# Shaping a minibinder against a Chryseobacterium helix-turn-helix protein

A lone histidine sits among the tyrosines, isoleucines and leucines of a mostly helical site on the target, an HTH araC/xylS-type domain-containing protein from an unclassified Chryseobacterium. The binder is a 63-residue miniprotein with three helices. All structures and binding effects here are model predictions, and experiments might show otherwise.

Target sequence: MSKEIGTDYQLIAAIQKHILQHKGTVSSKDLENFSGYSERHLERKFEDYLGISPKKYTNIIRLHYFLSLMNQGISKENLTTLSYRAGYSDQSHLIREFKKNIGLTPKQYVKTENKMAVNFIEL

Starting binder: QPLSEKEFEAAGMYSILKEIEKNVKKKNKNPERVKKVKKAIEEAKKALAKGDPEKARRILLSI

Backbone model:
Amino acid sequence: MSKEIGTDYQLIAAIQKHILQHKGTVSSKDLENFSGYSERHLERKFEDYLGISPKKYTNIIRLHYFLSLMNQGISKENLTTLSYRAGYSDQSHLIREFKKNIGLTPKQYVKTENKMAVNFIEL
Amino acid sequence: QPLSEKEFEAAGMYSILKEIEKNVKKKNKNPERVKKVKKAIEEAKKALAKGDPEKARRILLSI
Repeated sequence: MSKEIGTDYQLIAAIQKHILQHKGTVSSKDLENFSGYSERHLERKFEDYLGISPKKYTNIIRLHYFLSLMNQGISKENLTTLSYRAGYSDQSHLIREFKKNIGLTPKQYVKTENKMAVNFIEL
Repeated sequence: QPLSEKEFEAAGMYSILKEIEKNVKKKNKNPERVKKVKKAIEEAKKALAKGDPEKARRILLSI
């Protein structure tokens, strides 16, 4: 049985690490430049190996980075500034992604008593 | 009491594991493979619960 652990494993691990190091603030072009592979090729390998697209992986990591920024310094920065710091194109882009993945707007989320740790960690 | 950046990173890994688990039967036709993937997901979740996201990531790559 010829499992190509050294080739595909190392590629996927490197991409994962790259996304995490940049807090999800990477584009498909950044991943193409980093890996030397086309977006379509990366999508196929990432889905085959992990069962999730690199785009979805990146979006989840970026959203949680935004949550960390919001939790740390909301009193000194408004939502627009935090959106740009987390790599969203604007506040509207952030709100759409936040709502899609969490089901609430950022403002609604801030008002909940039992915030994200329960919603994201609980299985 | 605010959560640390590390805690938010672990929450992101849980979200990724949940997404993979949601799609495992859809993407795997072999029942033995589905079992293996589900077991790996559970072990990765345990690693996250113990504060070891790097171990969780390594377990995921062994799938």

Each variant is made from, and compared with, the best design so far, called the baseline. Changes are always in the binder.

## I20L and K45Q

In helix 1, I20 rests against the target's I52, while K45 in helix 2 has no regular partner on the target. The pair of changes is predicted to weaken binding greatly, and the baseline stays.

No reliable binding arrangement emerges. Leucine branches differently from isoleucine and may fit poorly, but K45Q could also be responsible.

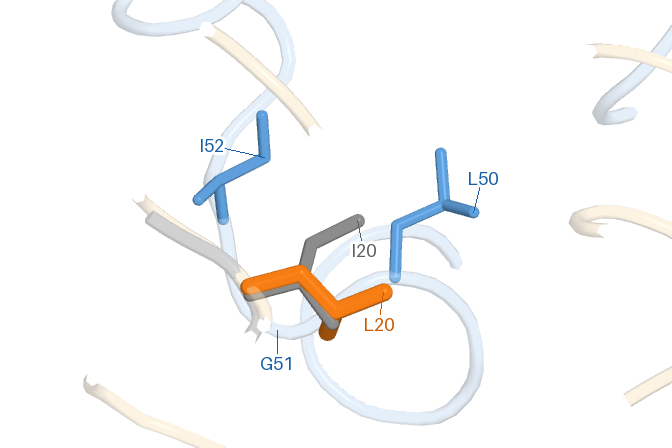
I20L near the target's L50, G51 and I52, with the old side chain gray, the new one orange and target residues blue. Only one of the repeated predictions is pictured each time, with dashes for its possible hydrogen bonds; a bond that most other predictions lack is treated as absent in the text.

## A11V

A11, in helix 1, grazes the target's H64, M116 and F120. Valine here is predicted to weaken binding sharply and is discarded.

The binder no longer docks convincingly. Two extra methyl groups may crowd this spot, and valine is also less suited to helices.

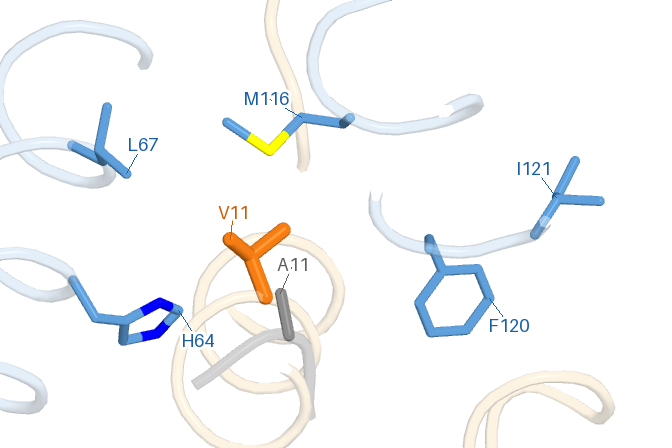
A11V beside the target's H64, M116 and F120.

## P2T and L61N

P2, in the opening loop, brushes the target's N71. L61, in helix 3, lies against the target's Y9, I12 and A13. Predicted binding is about the same, so neither change is kept.

T2 makes no lasting contact. N61 retains the target's A13 and hydrogen-bonds to its Q16. The binder shifts, and its R33 bonds to the backbone of the target's Y49. New polar contacts may offset the lost hydrophobic ones.

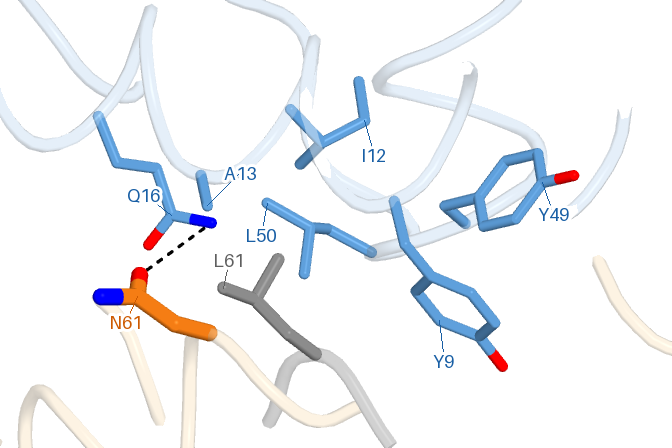
L61N among the target's Y9, I12, A13 and Q16.

## K18R and K27N

Both lysines belong to helix 1. K18 skims the target's N119 and F120, while K27 forms a salt bridge with the target's E47 and touches its G51. A large loss of binding is predicted, leaving the baseline in place.

The modelled complex becomes unreliable. Short, neutral asparagine cannot make the salt bridge, a plausible cause, although K18R is not tested separately.

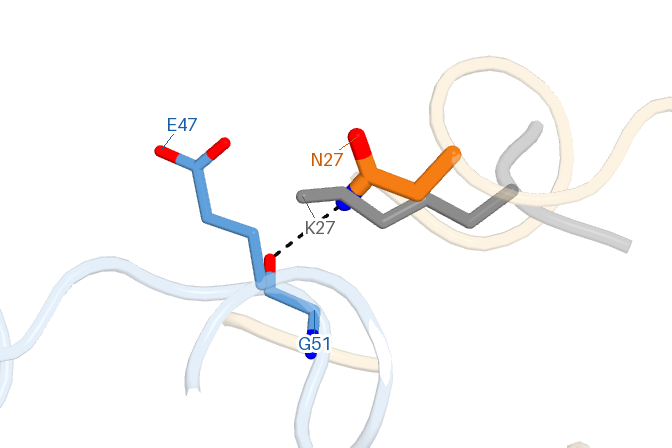
K27N near the target's E47 and G51.

## L3Y

L3, at the start of helix 1, contacts the target's M116. Tyrosine leaves predicted binding essentially unchanged and is not adopted.

Y3 meets the target's S68 instead, apparently trading one peripheral contact for another.

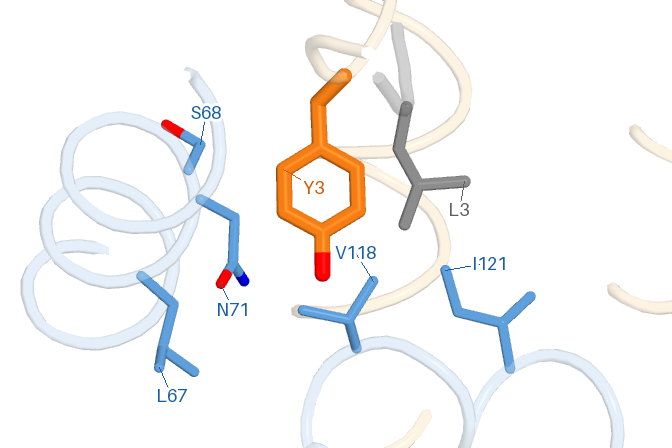
L3Y with the target's L67, S68 and N71, the old binder overlaid on the new pose.

## L60P

In helix 3, L60 leans on the target's L50. Proline makes little difference to predicted binding, and the baseline stands.

P60 only grazes the target's Y9, but the binder's L61 takes over the contact with L50. Proline usually disrupts helices, and may be tolerated here because the chain is nearly at its end.

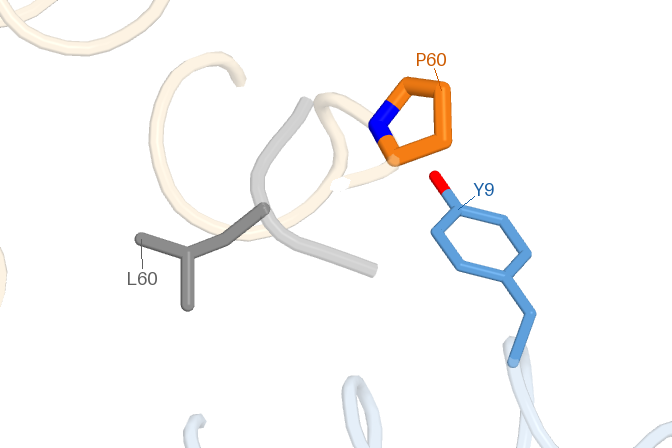
L60P near the target's Y9, the old binder overlaid on the new pose.

## E5D and F8Y

Early in helix 1, E5 forms a salt bridge with the target's K23, and F8 touches its L67, S68, N71 and M116. The variant is predicted to bind about as well as the baseline and is set aside.

The binder repositions, with D5 hydrogen-bonding to the target's Q72 and Y8 keeping all the old partners except M116. The salt bridge therefore seems replaceable.

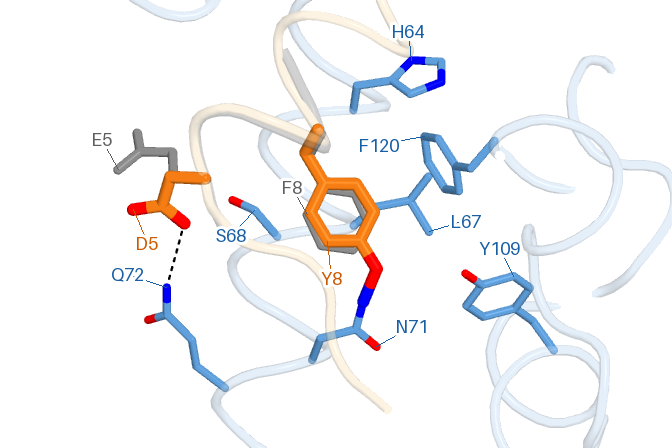
F8Y and E5D near the target's L67, S68, N71 and Q72.

## P2S

The loop residue P2 has only its glancing contact with the target's N71. Serine is predicted to strengthen binding, and this variant becomes the baseline.

S2 has no steady partner, but the binder's A11 settles against the target's F120, and its I16 against the target's I52. A more flexible terminus may help helix 1 seat itself, though the contacts do not establish this.

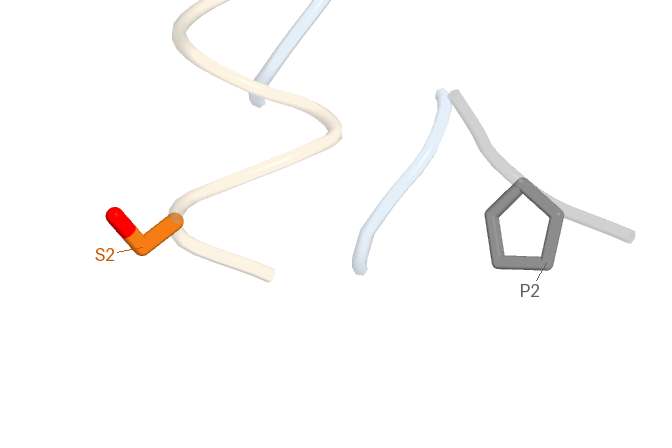
P2S, with the old binder overlaid on the new pose and no target residue close enough to draw.

## L61E

L61 still lies against the target's Y9, I12 and A13. With glutamate, predicted binding holds roughly level, so leucine stays.

E61 keeps only A13, and the binder's I16 and I20 lose touch with the target's I52. Together with the asparagine variant, this suggests that position 61 need not be hydrophobic.

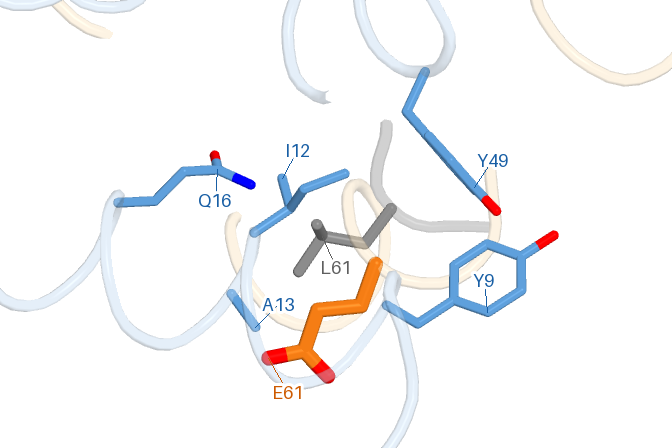
L61E beside the target's Y9, I12 and A13.

## R33T

R33, in helix 2, makes no consistent contact with the target in this baseline. Threonine is predicted to weaken binding severely and is rejected.

No dependable complex forms, which the baseline contacts do not explain. Arginine may support the binder's fold, or reach the backbone of the target's Y49 as it does in the P2T and L61N variant.

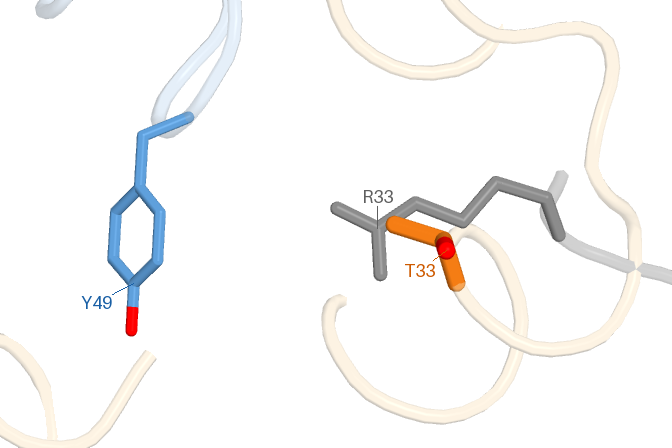
R33T near the target's Y49.

## G12A and Y14R

In helix 1, G12 lightly touches the target's I60 and H64. Y14, initially against the target's F120 and I121, now has no stable contact. Together the changes are predicted to strengthen binding, and both carry forward.

A12 sits against H64, while R14 has no regular partner. The binder's F8 moves from the target's L67, S68 and N71 to its K23, H64 and Y65. Alanine may fill a small gap and steady the helix, but its effect cannot be separated from that of Y14R.

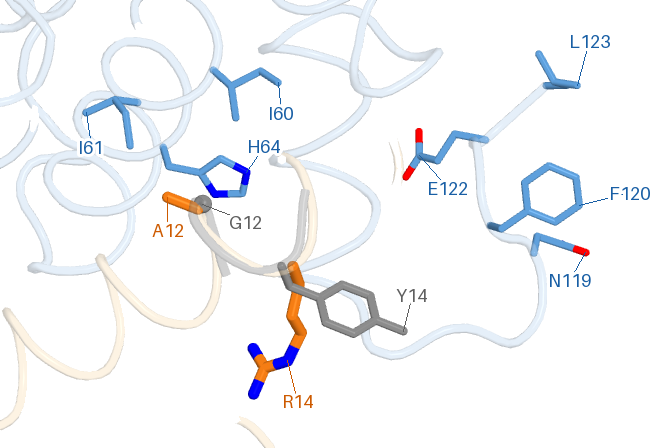
G12A and Y14R with the target's I60, H64, N119 and F120.

## A12H

A12 now presses its methyl group against the target's H64. Histidine in its place is predicted to weaken binding greatly, so alanine remains.

H12 reaches the target's L20, I61 and H64, but the binder's E9 loses L20 and its I16 loses I61. The ring probably displaces its neighbors, showing how one residue can gain contacts at the interface's expense.

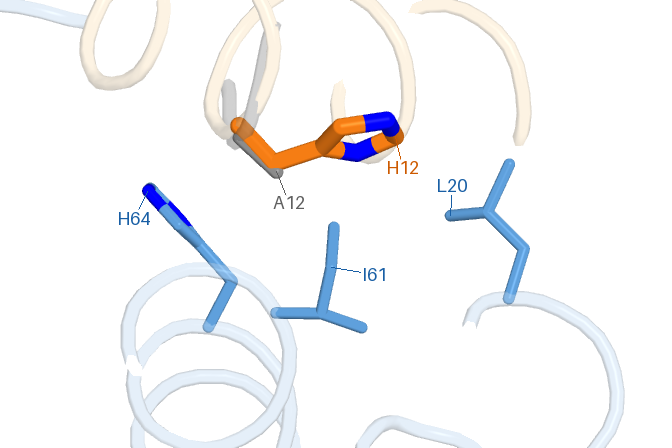
A12H among the target's L20, I61 and H64.

## M13F and V24I

Within helix 1, M13 just reaches the target's Y57, and V24 has no steady contact. This pair is predicted to strengthen binding and gives a new baseline.

F13 meets the target's L20, and I24 its L50. The binder's I63 also reaches L50, and its N28 hydrogen-bonds to the backbone of the target's D48. Larger hydrophobic groups plausibly cover the two leucines better, though neither change can be credited alone.

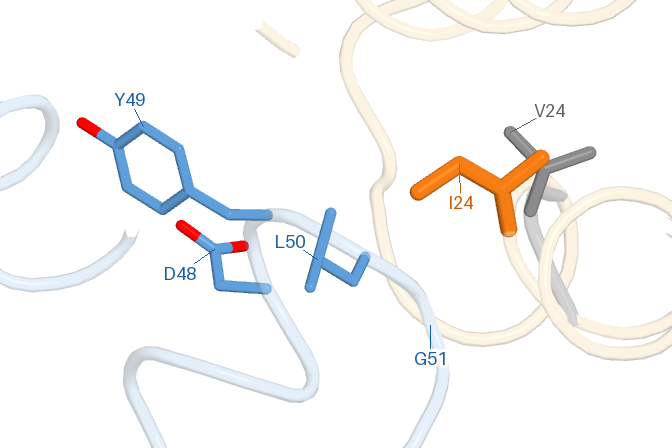
V24I near the target's D48, Y49 and L50, the old binder overlaid on the new pose.

## S15D and K25P

S15 lies against the target's H64, while K25, late in helix 1, has no regular target partner. The combination is predicted to weaken binding and is dropped.

D15 hydrogen-bonds to H64, and P25 remains without a partner. The binder shifts, separating its F13 from the target's L20 and its E19 from the target's I60. Proline may distort the helix, or aspartate may sit poorly beside hydrophobic residues.

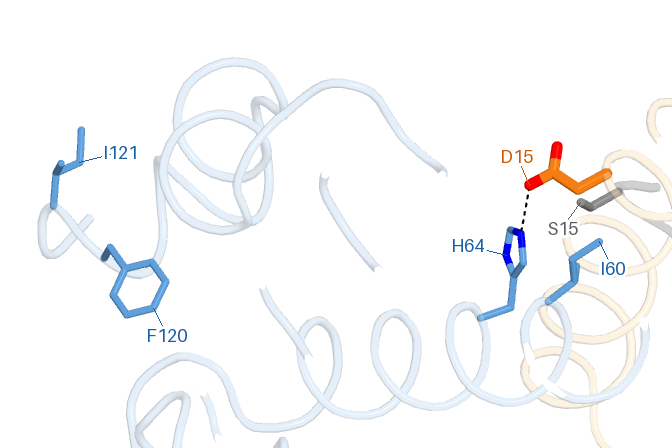
S15D beside the target's I60 and H64.

## A12V and I16L

A12 touches the target's H64, and one helical turn away I16 nestles against its Y57, I60 and I61. Predicted binding falls steeply, and the baseline is retained.

V12 still contacts H64, but L16 keeps only Y57. Leucine's shape may suit this patch less well, or valine may hold the helix away from it.

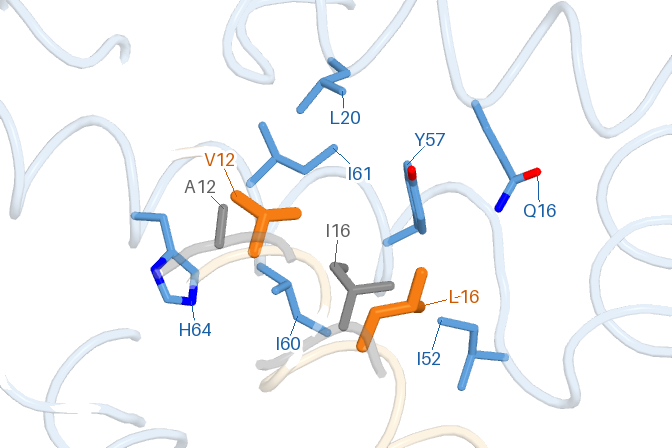
I16L and A12V with the target's Y57, I60, I61 and H64.

## E5N and A12V

E5 now only brushes the target's K23, and A12 rests on its H64. These changes are predicted to weaken binding and are not kept.

N5 has no lasting contact, V12 stays on H64, and the binder's K27 loses its salt bridge to the target's E47. Both valine variants fare poorly, suggesting crowding at position 12. The steeper fall with I16L hints that this change carries its own cost.

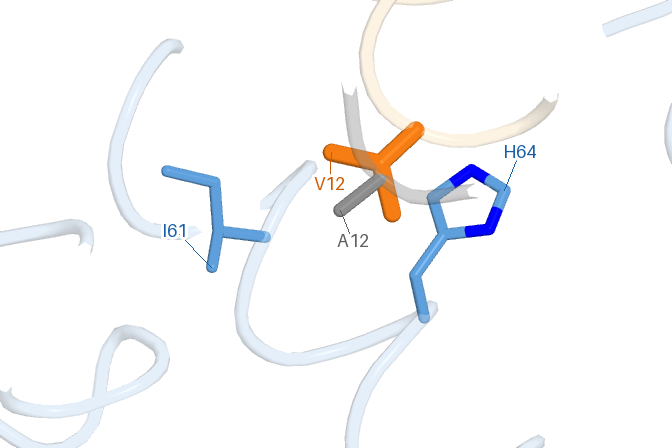
A12V next to the target's I61 and H64.

## What this target wants from a binder

The best design combines P2S, G12A, M13F, Y14R and V24I. It has a confidently modelled interface and is predicted to bind far more strongly than the starting binder.

Final binder: QSLSEKEFEAAAFRSILKEIEKNIKKKNKNPERVKKVKKAIEEAKKALAKGDPEKARRILLSI

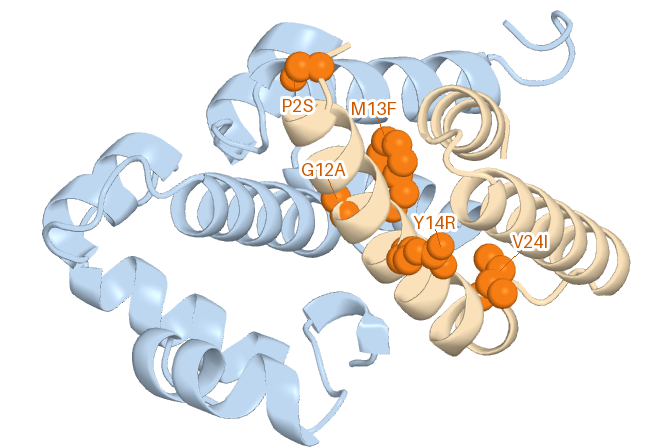
The final complex, with the target pale blue, the binder pale orange and side chains that differ from the start as orange spheres.

The predictions favor a hydrophobic face along helix 1. The binder's aromatic F8 meets the target's K23, I61, H64 and Y65, and F13 covers the target's L20. Isoleucine at 16 fits the target's Y57, I60 and I61, while isoleucines at 20 and 24 share its L50. Near the target's H64, they favor small side chains, with alanine at binder positions 11 and 12.

Polar contacts secure the far end of this helix. The binder's long, positive K27 pairs with the target's E47, N28 hydrogen-bonds to its D48, and R33 bonds to the backbone of its Y49. Binder positions 3, 60 and 61 appear more forgiving.

The predictions argue against added bulk at 11 or 12 and against threonine at 33. Less certainly, since these changes come in pairs, they discourage leucine at 16 or 20, asparagine at 27, aspartate at 15 and proline at 25.